# A mutational series in a minibinder directed at an actinomycete decarboxylase

The target was 2-oxo-4-hydroxy-4-carboxy-5-ureidoimidazoline decarboxylase from Actinomycetes.

Target sequence: MCVLAGVELSEADLAACCASRRWVAAVGGHRDPAALRAASRRALDELAWADIEEALAAHPRIGERAGGGGREAGWSRGEQSGMDGAAAELREALAEGNRAYEERFGHVFLIRASGRSALEMLAELRERLRNDPETERAVVRRELAEIVDLRLAKLVKESR

Starting minibinder sequence: SNMSGEEKMKNMILITILRTILKILDRIDELESKKMSAGERRMVRMLKRRLRRLIKRFDEIAQ

A model of the two together, with the target as the first chain:
């Protein structure tokens, strides 16, 4: 018998990791954490752009406080905790960058905030604003995959 | 309540570094918005190195 600590995860729990319904369906039913993470990587690679946009719709802008008491909102606040110490002037620069990015690309600026300072995120936002659309979509997919993997790890820990 | 003199000095330093960072970002944006000469590419590389050092200094001071 292979004995790994299994987890019981609802569709709502999974949606907090990634709001794409196709992704939730693809990873649902896995109880083994390693199998879950592998299924997630495969599913993310296979999502159409519209599925990625569905996932992005649930993400707050960097520099904005996520409201509410739900699991996803709490994780979003934790993922952006380094932003709480940012100066007002830096927040204004990020807000301007977010507006320009959304005008150009039609979705929120997505970046894995864990491990990056607010200024590192601002610099990356300014650089990514110059990407052509296909280059930027590839970056978004990589950042989403990192965020989803981190959220899955948290979900597994919180479910035990 | 009043900020201490040390806190006021720290805040002024952070604001100065931030404004320098913003100017460097603006300069990089200006240079990279057009096809660049070899000299301009060297300038962008130097600006990006200075940018990284200033960001690190800002974060260390803000601790």

All structures and binding effects described here were inferred by computation, and none was observed experimentally.

1. Once Asp26Tyr+Asp29Tyr was made, the binder was predicted to grip the target far more loosely than the starting design, which remained the incumbent. Both aspartates lay in the binder's first helix, where Asp26 formed a salt bridge with target Arg126, and Asp29 with both Arg126 and Arg130. The candidate could not be placed reliably on the target, probably because neutral, bulky tyrosines could not replace carboxylates opposite these positive charges.

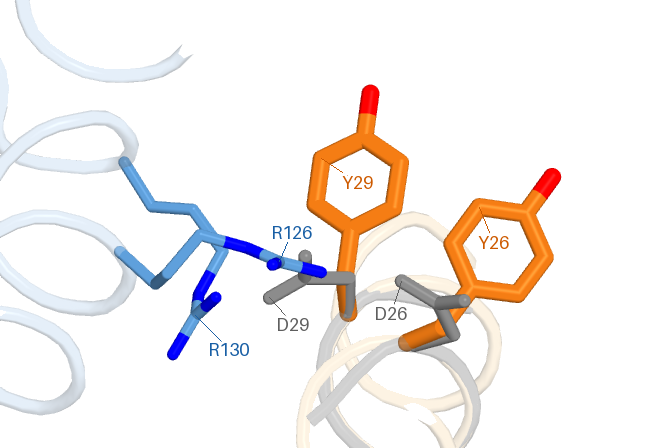
Asp26Tyr+Asp29Tyr is overlaid on the incumbent's pose, with old side chains in gray, new ones in orange, and target Arg126 and Arg130 in blue. Dashes in these pictures mark polar contacts in a single prediction; the discussion ignores those that don't recur across predictions.

2. The call for Arg52Lys was that predicted binding rose sharply, and this candidate became the incumbent. Position 52 lay in the binder's second helix, and neither arginine nor lysine made a persistent contact with the target from there. The mutation kept the positive charge while exchanging a guanidinium group for a smaller amine. The contacts did not explain the gain.

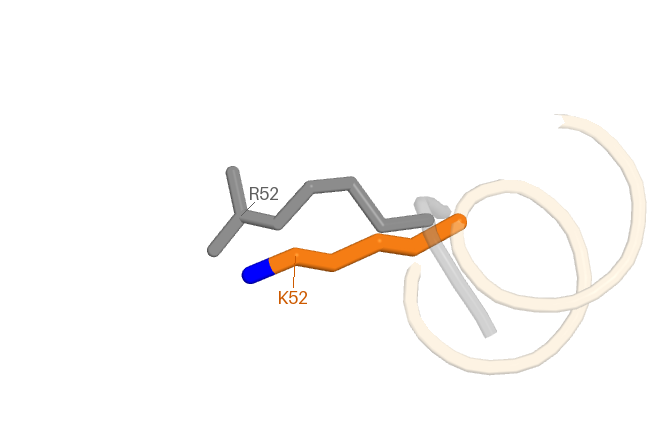
Arg52Lys is shown with no target residue near enough to be drawn.

3. Versus the incumbent, Asp59His was predicted to bind far worse, and it was discarded. Asp59, in the binder's second helix, formed a hydrogen bond with Ser117 in a target loop, although it also lay near the like charge of target Glu120. Histidine removed that charge, yet no dependable binding mode remained. A compact hydrogen-bond acceptor may have mattered more here than relief from repulsion.

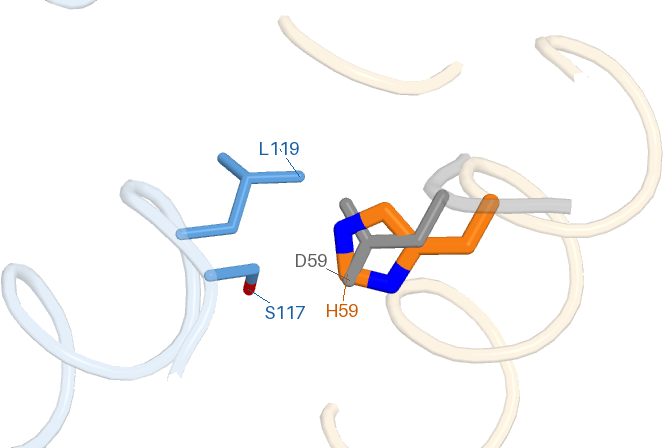
Asp59His is shown beside target Ser117 and Leu119.

4. With Ile28Asp in place, the binder was expected to hold the target far more loosely than the incumbent did. Ile28, in the first helix, had only grazed target Arg130. An aspartate might have seemed a suitable partner for that arginine, but the modelled complex became uncertain. Aspartate is a poor helix former and offers little nonpolar surface, so it may have destabilized the binder itself. Isoleucine was retained.

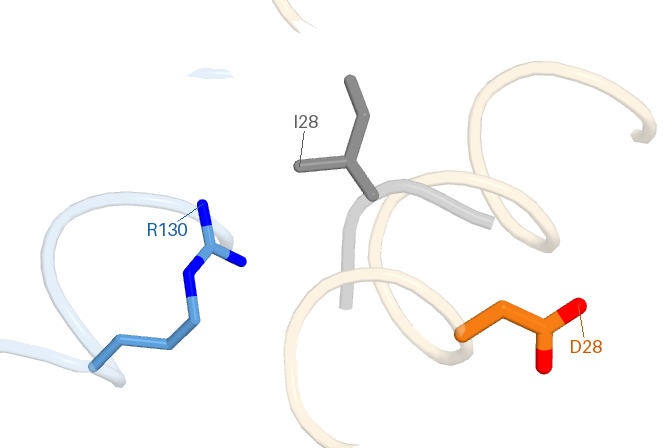
Ile28Asp is superimposed on the incumbent's pose near target Arg130.

5. For Arg19Asn+Leu25Tyr, computed binding was steeply down, and the incumbent stood. In the first helix, Arg19 had rested against target Glu89 and formed a salt bridge with it, while Leu25 had nestled among target Leu122, Ala123 and Arg126. The candidate had no well-defined placement. Asparagine lacked the charge for the bridge and tyrosine may have crowded the leucine's site, but their effects could not be separated.

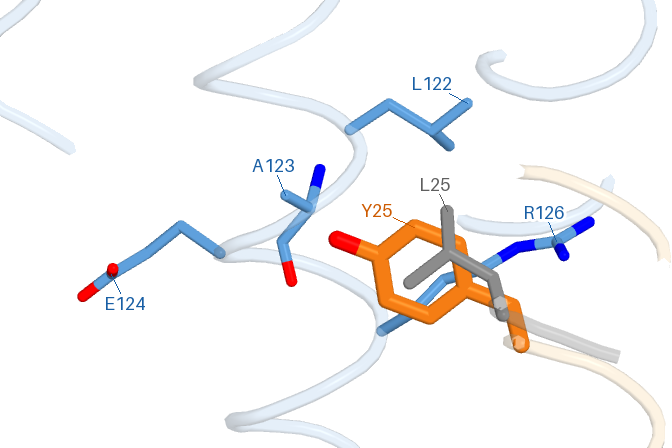
Leu25Tyr is shown with target Leu122, Ala123, Glu124 and Arg126.

6. Compared with the incumbent, Asn11Leu bound worse in the prediction and was not kept. Asn11, early in the first helix, lay against target Gly82 and Met83, whereas leucine kept only the Met83 contact. Glycine leaves the backbone relatively accessible, so a polar side chain may have suited this patch better than a hydrocarbon.

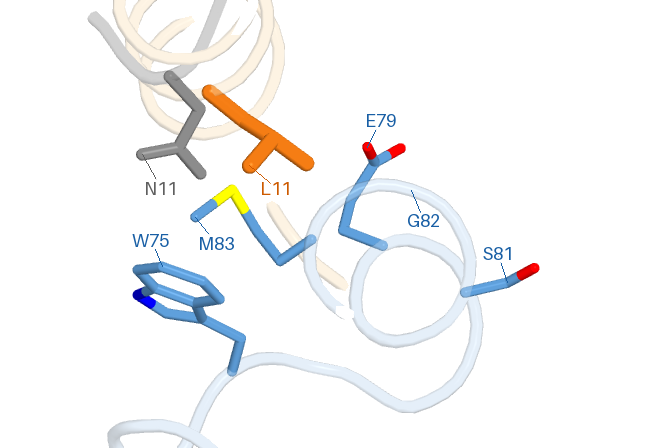
Asn11Leu is shown among target Trp75, Glu79, Ser81, Gly82 and Met83.

7. Once Asp59Thr was introduced, the modelled grip was far looser than the incumbent's, and aspartate stayed. The aspartate had been hydrogen-bonded to target Ser117, whereas the threonine candidate could not be positioned with any certainty. Threonine can also form hydrogen bonds, which suggested that polarity alone was insufficient and that the carboxylate's reach or charge mattered.

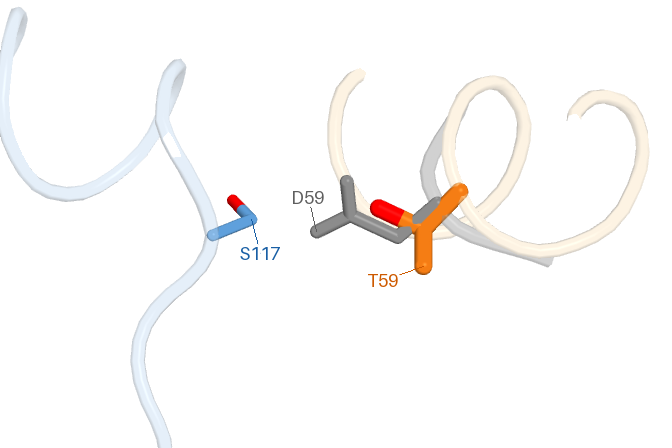
Asp59Thr is shown next to target Ser117.

8. The call for Ile15Arg+Asp59Phe was a large fall in predicted binding, leaving the incumbent unchanged. Ile15 in the first helix had made a nonpolar contact with target Ala86, and arginine put a long, charged chain in its place. Phenylalanine could not reproduce the hydrogen bond to target Ser117. No reliable complex emerged, and since replacing Asp59 alone had already been so costly, the arginine's share was unknown.

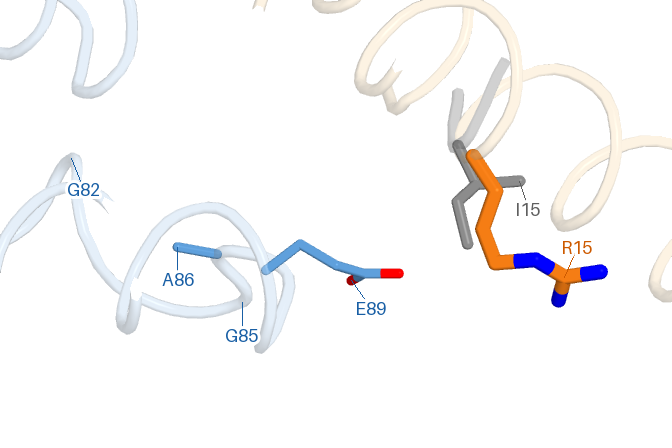
Ile15Arg is shown facing target Gly82, Gly85, Ala86 and Glu89.

9. Versus the incumbent, Leu18Lys+Ile55Met was computed to bind far worse and was set aside. Leu18 in the first helix had contacted target Ala86, and Ile55 in the second had leaned on target Leu119 and Glu120. The candidate's position was unresolved. Burying a lysine charge or losing isoleucine's branched shape could each have been responsible, but neither mutation was examined alone.

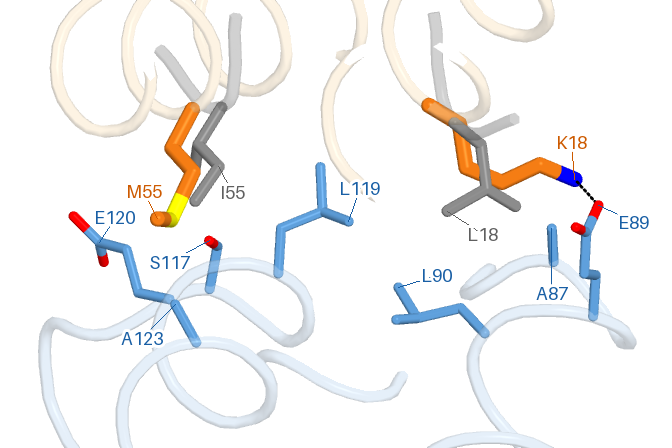
Leu18Lys+Ile55Met is shown with target residues including Glu89, Leu90, Leu119 and Glu120.

10. After Asn11Met+Asp29Tyr, the binder was predicted to grip far more loosely than the incumbent, and both mutations were dropped. Met11 made no lasting contact where asparagine had met target Gly82 and Met83. Tyr29 lay against target Leu129 and Arg130, but the salt bridges to Arg126 and Arg130 were gone, and binder Leu25 also lost touch with target Arg126. The new aromatic contacts apparently could not repay these combined losses.

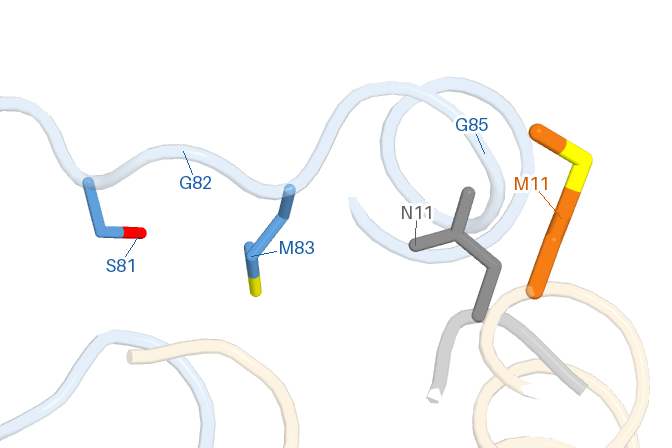
Asn11Met is shown near target Ser81, Gly82, Met83 and Gly85.

11. For Ile15Val+Glu32Met, predicted binding was up, and both mutations joined Arg52Lys in the new incumbent. Valine, one carbon smaller than isoleucine, preserved the contact with target Ala86. Further along the first helix, Met32 still lay against target Arg130, although glutamate's salt bridge was lost. That bridge may have been dispensable because binder Asp29 also paired with this arginine, whose aliphatic stem could accommodate methionine. Neither mutation could be credited individually.

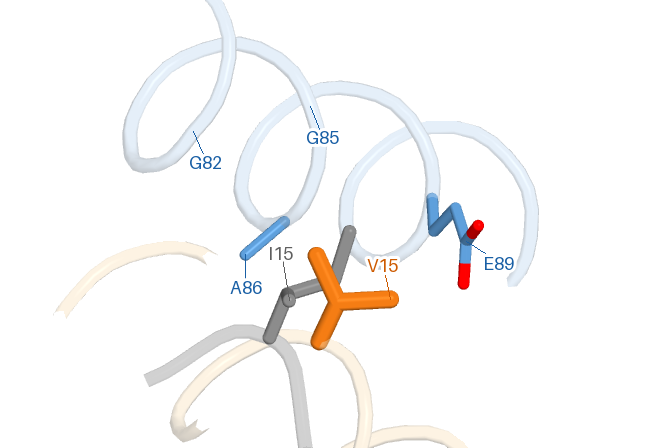
Ile15Val is shown opposite target Gly82, Gly85, Ala86 and Glu89.

12. Relative to the incumbent, Asn2Glu+Asp26Tyr was expected to bind worse, and it was not adopted. Binder position 2, in the N-terminal loop, had no stable target contact with either side chain. Tyr26 gave up the salt bridge to target Arg126 and found no replacement. Elsewhere, binder Leu18 exchanged target Glu89 and Leu90 for Leu119, and binder Phe58 lost target Ala86. The missing bridge was the likelier cause, perhaps through a shift in how the binder sat.

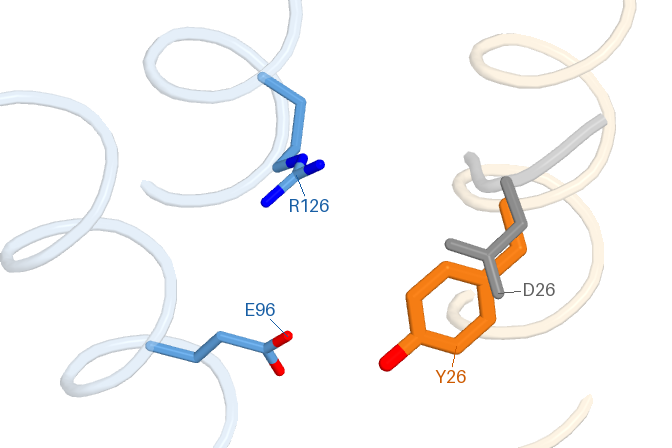
Asp26Tyr is shown with target Glu96 and Arg126.

13. Once Ile21Met was made, the computed grip was far weaker than the incumbent's, so isoleucine remained. Ile21 in the first helix pressed against target Leu119, as did Ile55 and Phe58 from the binder's second helix. Methionine yielded no trustworthy arrangement of the complex. Because it is also hydrophobic, but longer and more flexible, this cluster seemed to depend on side-chain shape.

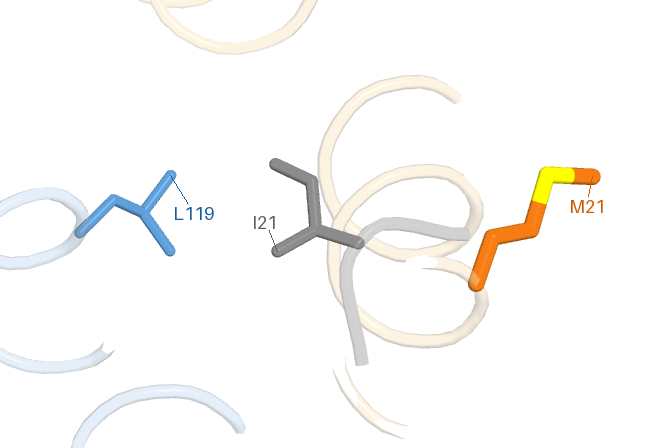
Ile21Met is overlaid on the incumbent's pose beside target Leu119.

14. The call for Met3Lys+Val15Met was that predicted binding stayed essentially flat, and the incumbent was kept. Met3 in the binder's loop had only brushed target Ser81 and Gly82, and lysine made no consistent contact. Met15 retained target Ala86 and extended to Gly85 and Glu89. The broader contact brought no net advantage, although opposing effects of the two mutations could not be excluded.

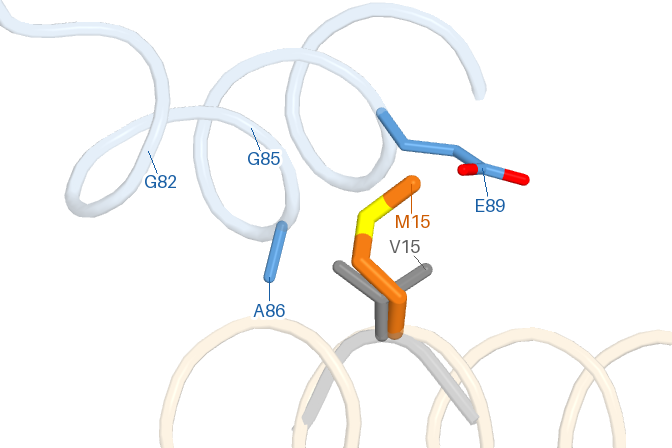
Val15Met is shown against target Gly82, Gly85, Ala86 and Glu89.

15. Versus the incumbent, Val15Leu was predicted to bind far worse and was rejected. Valine had sat against target Ala86, whereas the leucine candidate had no credible placement. Size alone was an unlikely explanation, since isoleucine and methionine had both been accommodated. Leucine branches one carbon further from the backbone than valine or isoleucine, and that fork may have fitted poorly against the target helix.

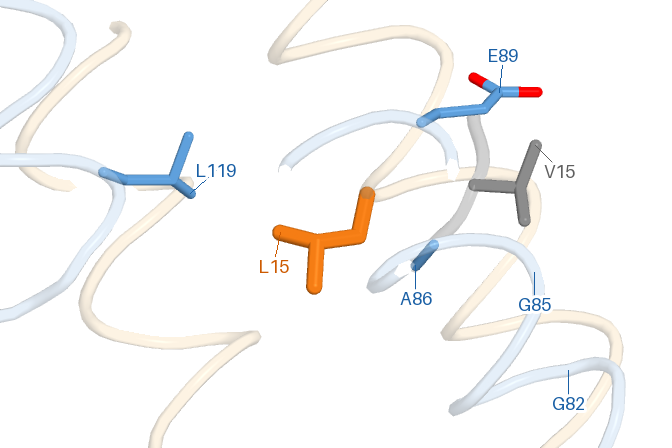
Val15Leu is superimposed on the incumbent's pose with target Gly82, Gly85, Ala86, Glu89 and Leu119.

16. With Met3His+Leu25Met, the binder was expected to hold the target about as tightly as the incumbent, which stayed in place. His3 lost the loop's marginal contacts with target Ser81 and Gly82. Met25 reproduced leucine's contacts with target Leu122, Ala123 and Arg126, suggesting that this site could accept another nonpolar side chain of similar volume.

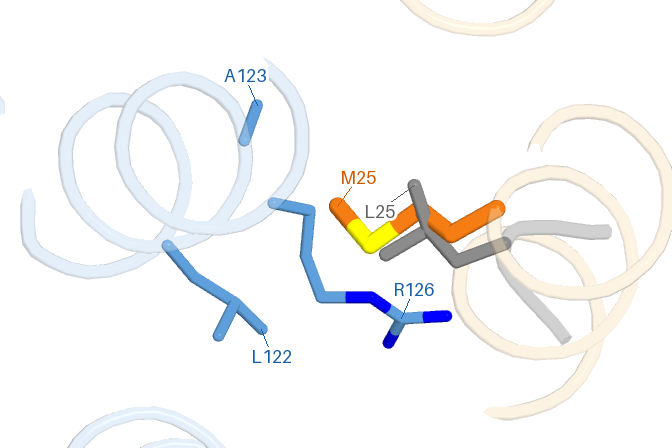
Leu25Met is shown among target Leu122, Ala123 and Arg126.

17. For Ser1Asn+Asn11Gln, computed binding was roughly level, and neither mutation was carried forward. The binder's first residue had no sustained target contact before or after. Asn11 only skimmed target Gly82 and Met83 in this incumbent, while the longer glutamine settled against Gly82. Conserving the polar amide may explain why the exchange was tolerated.

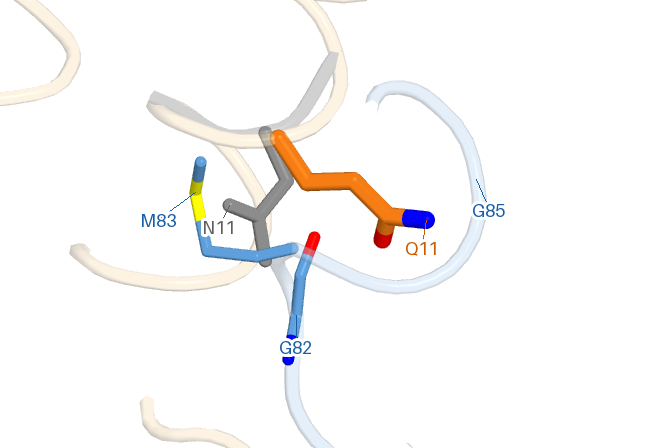
Asn11Gln is shown beside target Gly82, Met83 and Gly85.

18. Against the incumbent, Ser1Tyr bound far worse in the prediction, and serine was kept. Ser1, at the tip of the binder's loop, had no regular partner on the target, yet with a large aromatic residue there the complex could no longer be modelled with assurance. The contacts offered no explanation.

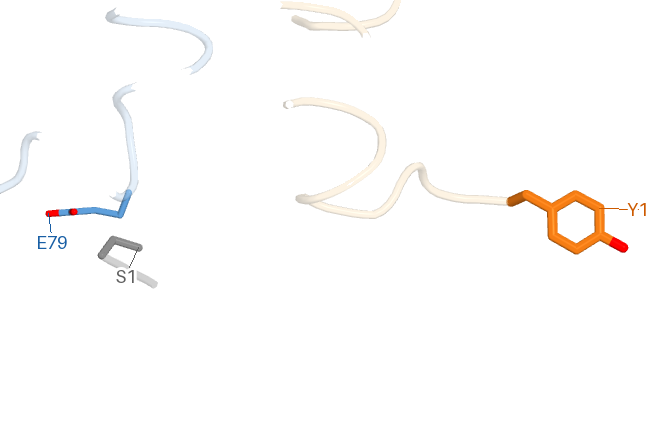
Ser1Tyr is overlaid on the incumbent's pose near target Glu79.

19. Once Asn11Arg+Val15Ala was made, the binder was predicted to grip about as tightly as the incumbent and did not replace it. Arg11 made fuller contact with target Gly82 and Met83, whereas the small Ala15 scarcely reached target Ala86. Binder Lys48 gained a salt bridge with target Glu127, and binder Phe58 lost its contact with Ala86. These gains and losses may have cancelled.

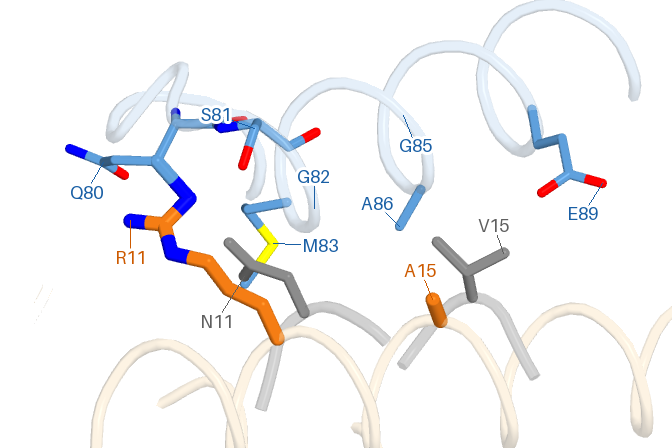
Asn11Arg+Val15Ala is shown with target residues including Gly82, Met83, Ala86 and Glu89.

The best design overall was candidate 11, which carried Ile15Val+Glu32Met+Arg52Lys. It was predicted to bind far better than the starting design, and its interface was modelled with confidence.

Final sequence: SNMSGEEKMKNMILVTILRTILKILDRIDELMSKKMSAGERRMVRMLKRRLKRLIKRFDEIAQ

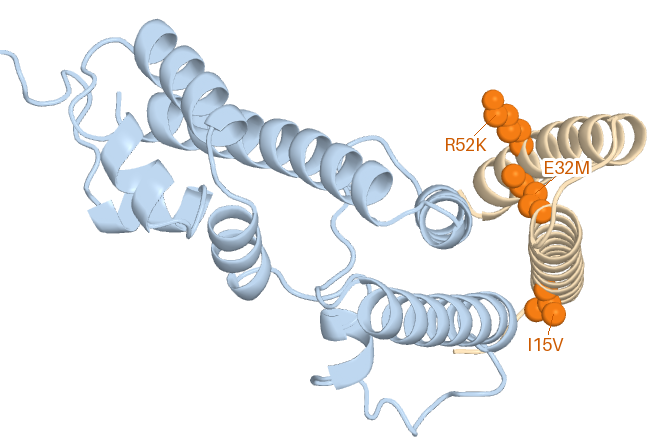
The whole final complex is shown with the target in pale blue, the binder in pale orange, and the side chains of Ile15Val+Glu32Met+Arg52Lys as orange spheres.

The predictions favored a binder with a closely fitted hydrophobic face bordered by charged residues. Binder Ile21, Ile55 and Phe58 gathered around target Leu119, binder Leu18 covered target Ala86, Glu89 and Leu90, and binder Leu25 met target Leu122, Ala123 and Arg126. Around this face, the favored arrangement placed aspartates at binder positions 26 and 29 opposite the target's Arg126 and Arg130 patch, an aspartate at 59 for target Ser117, and an arginine at 19 for target Glu89. Single mutations supported Ile21 and Asp59 most directly, whereas the others were changed only in pairs or, for Phe58, not at all.

The best-ranked binder also combined valine at 15, against target Ala86, with methionine at 32, against target Arg130. Lysine was strongly preferred to arginine at 52, for reasons the contacts did not reveal. Within paired mutations, methionine was tolerated at 25, methionine or alanine at 15, and polar glutamine or arginine at 11. The predictions argued against tyrosines in place of the bridging aspartates, every tested replacement of Asp59, methionine at 21, aspartate at 28, leucine at 11 or 15, and tyrosine at the binder's N-terminus.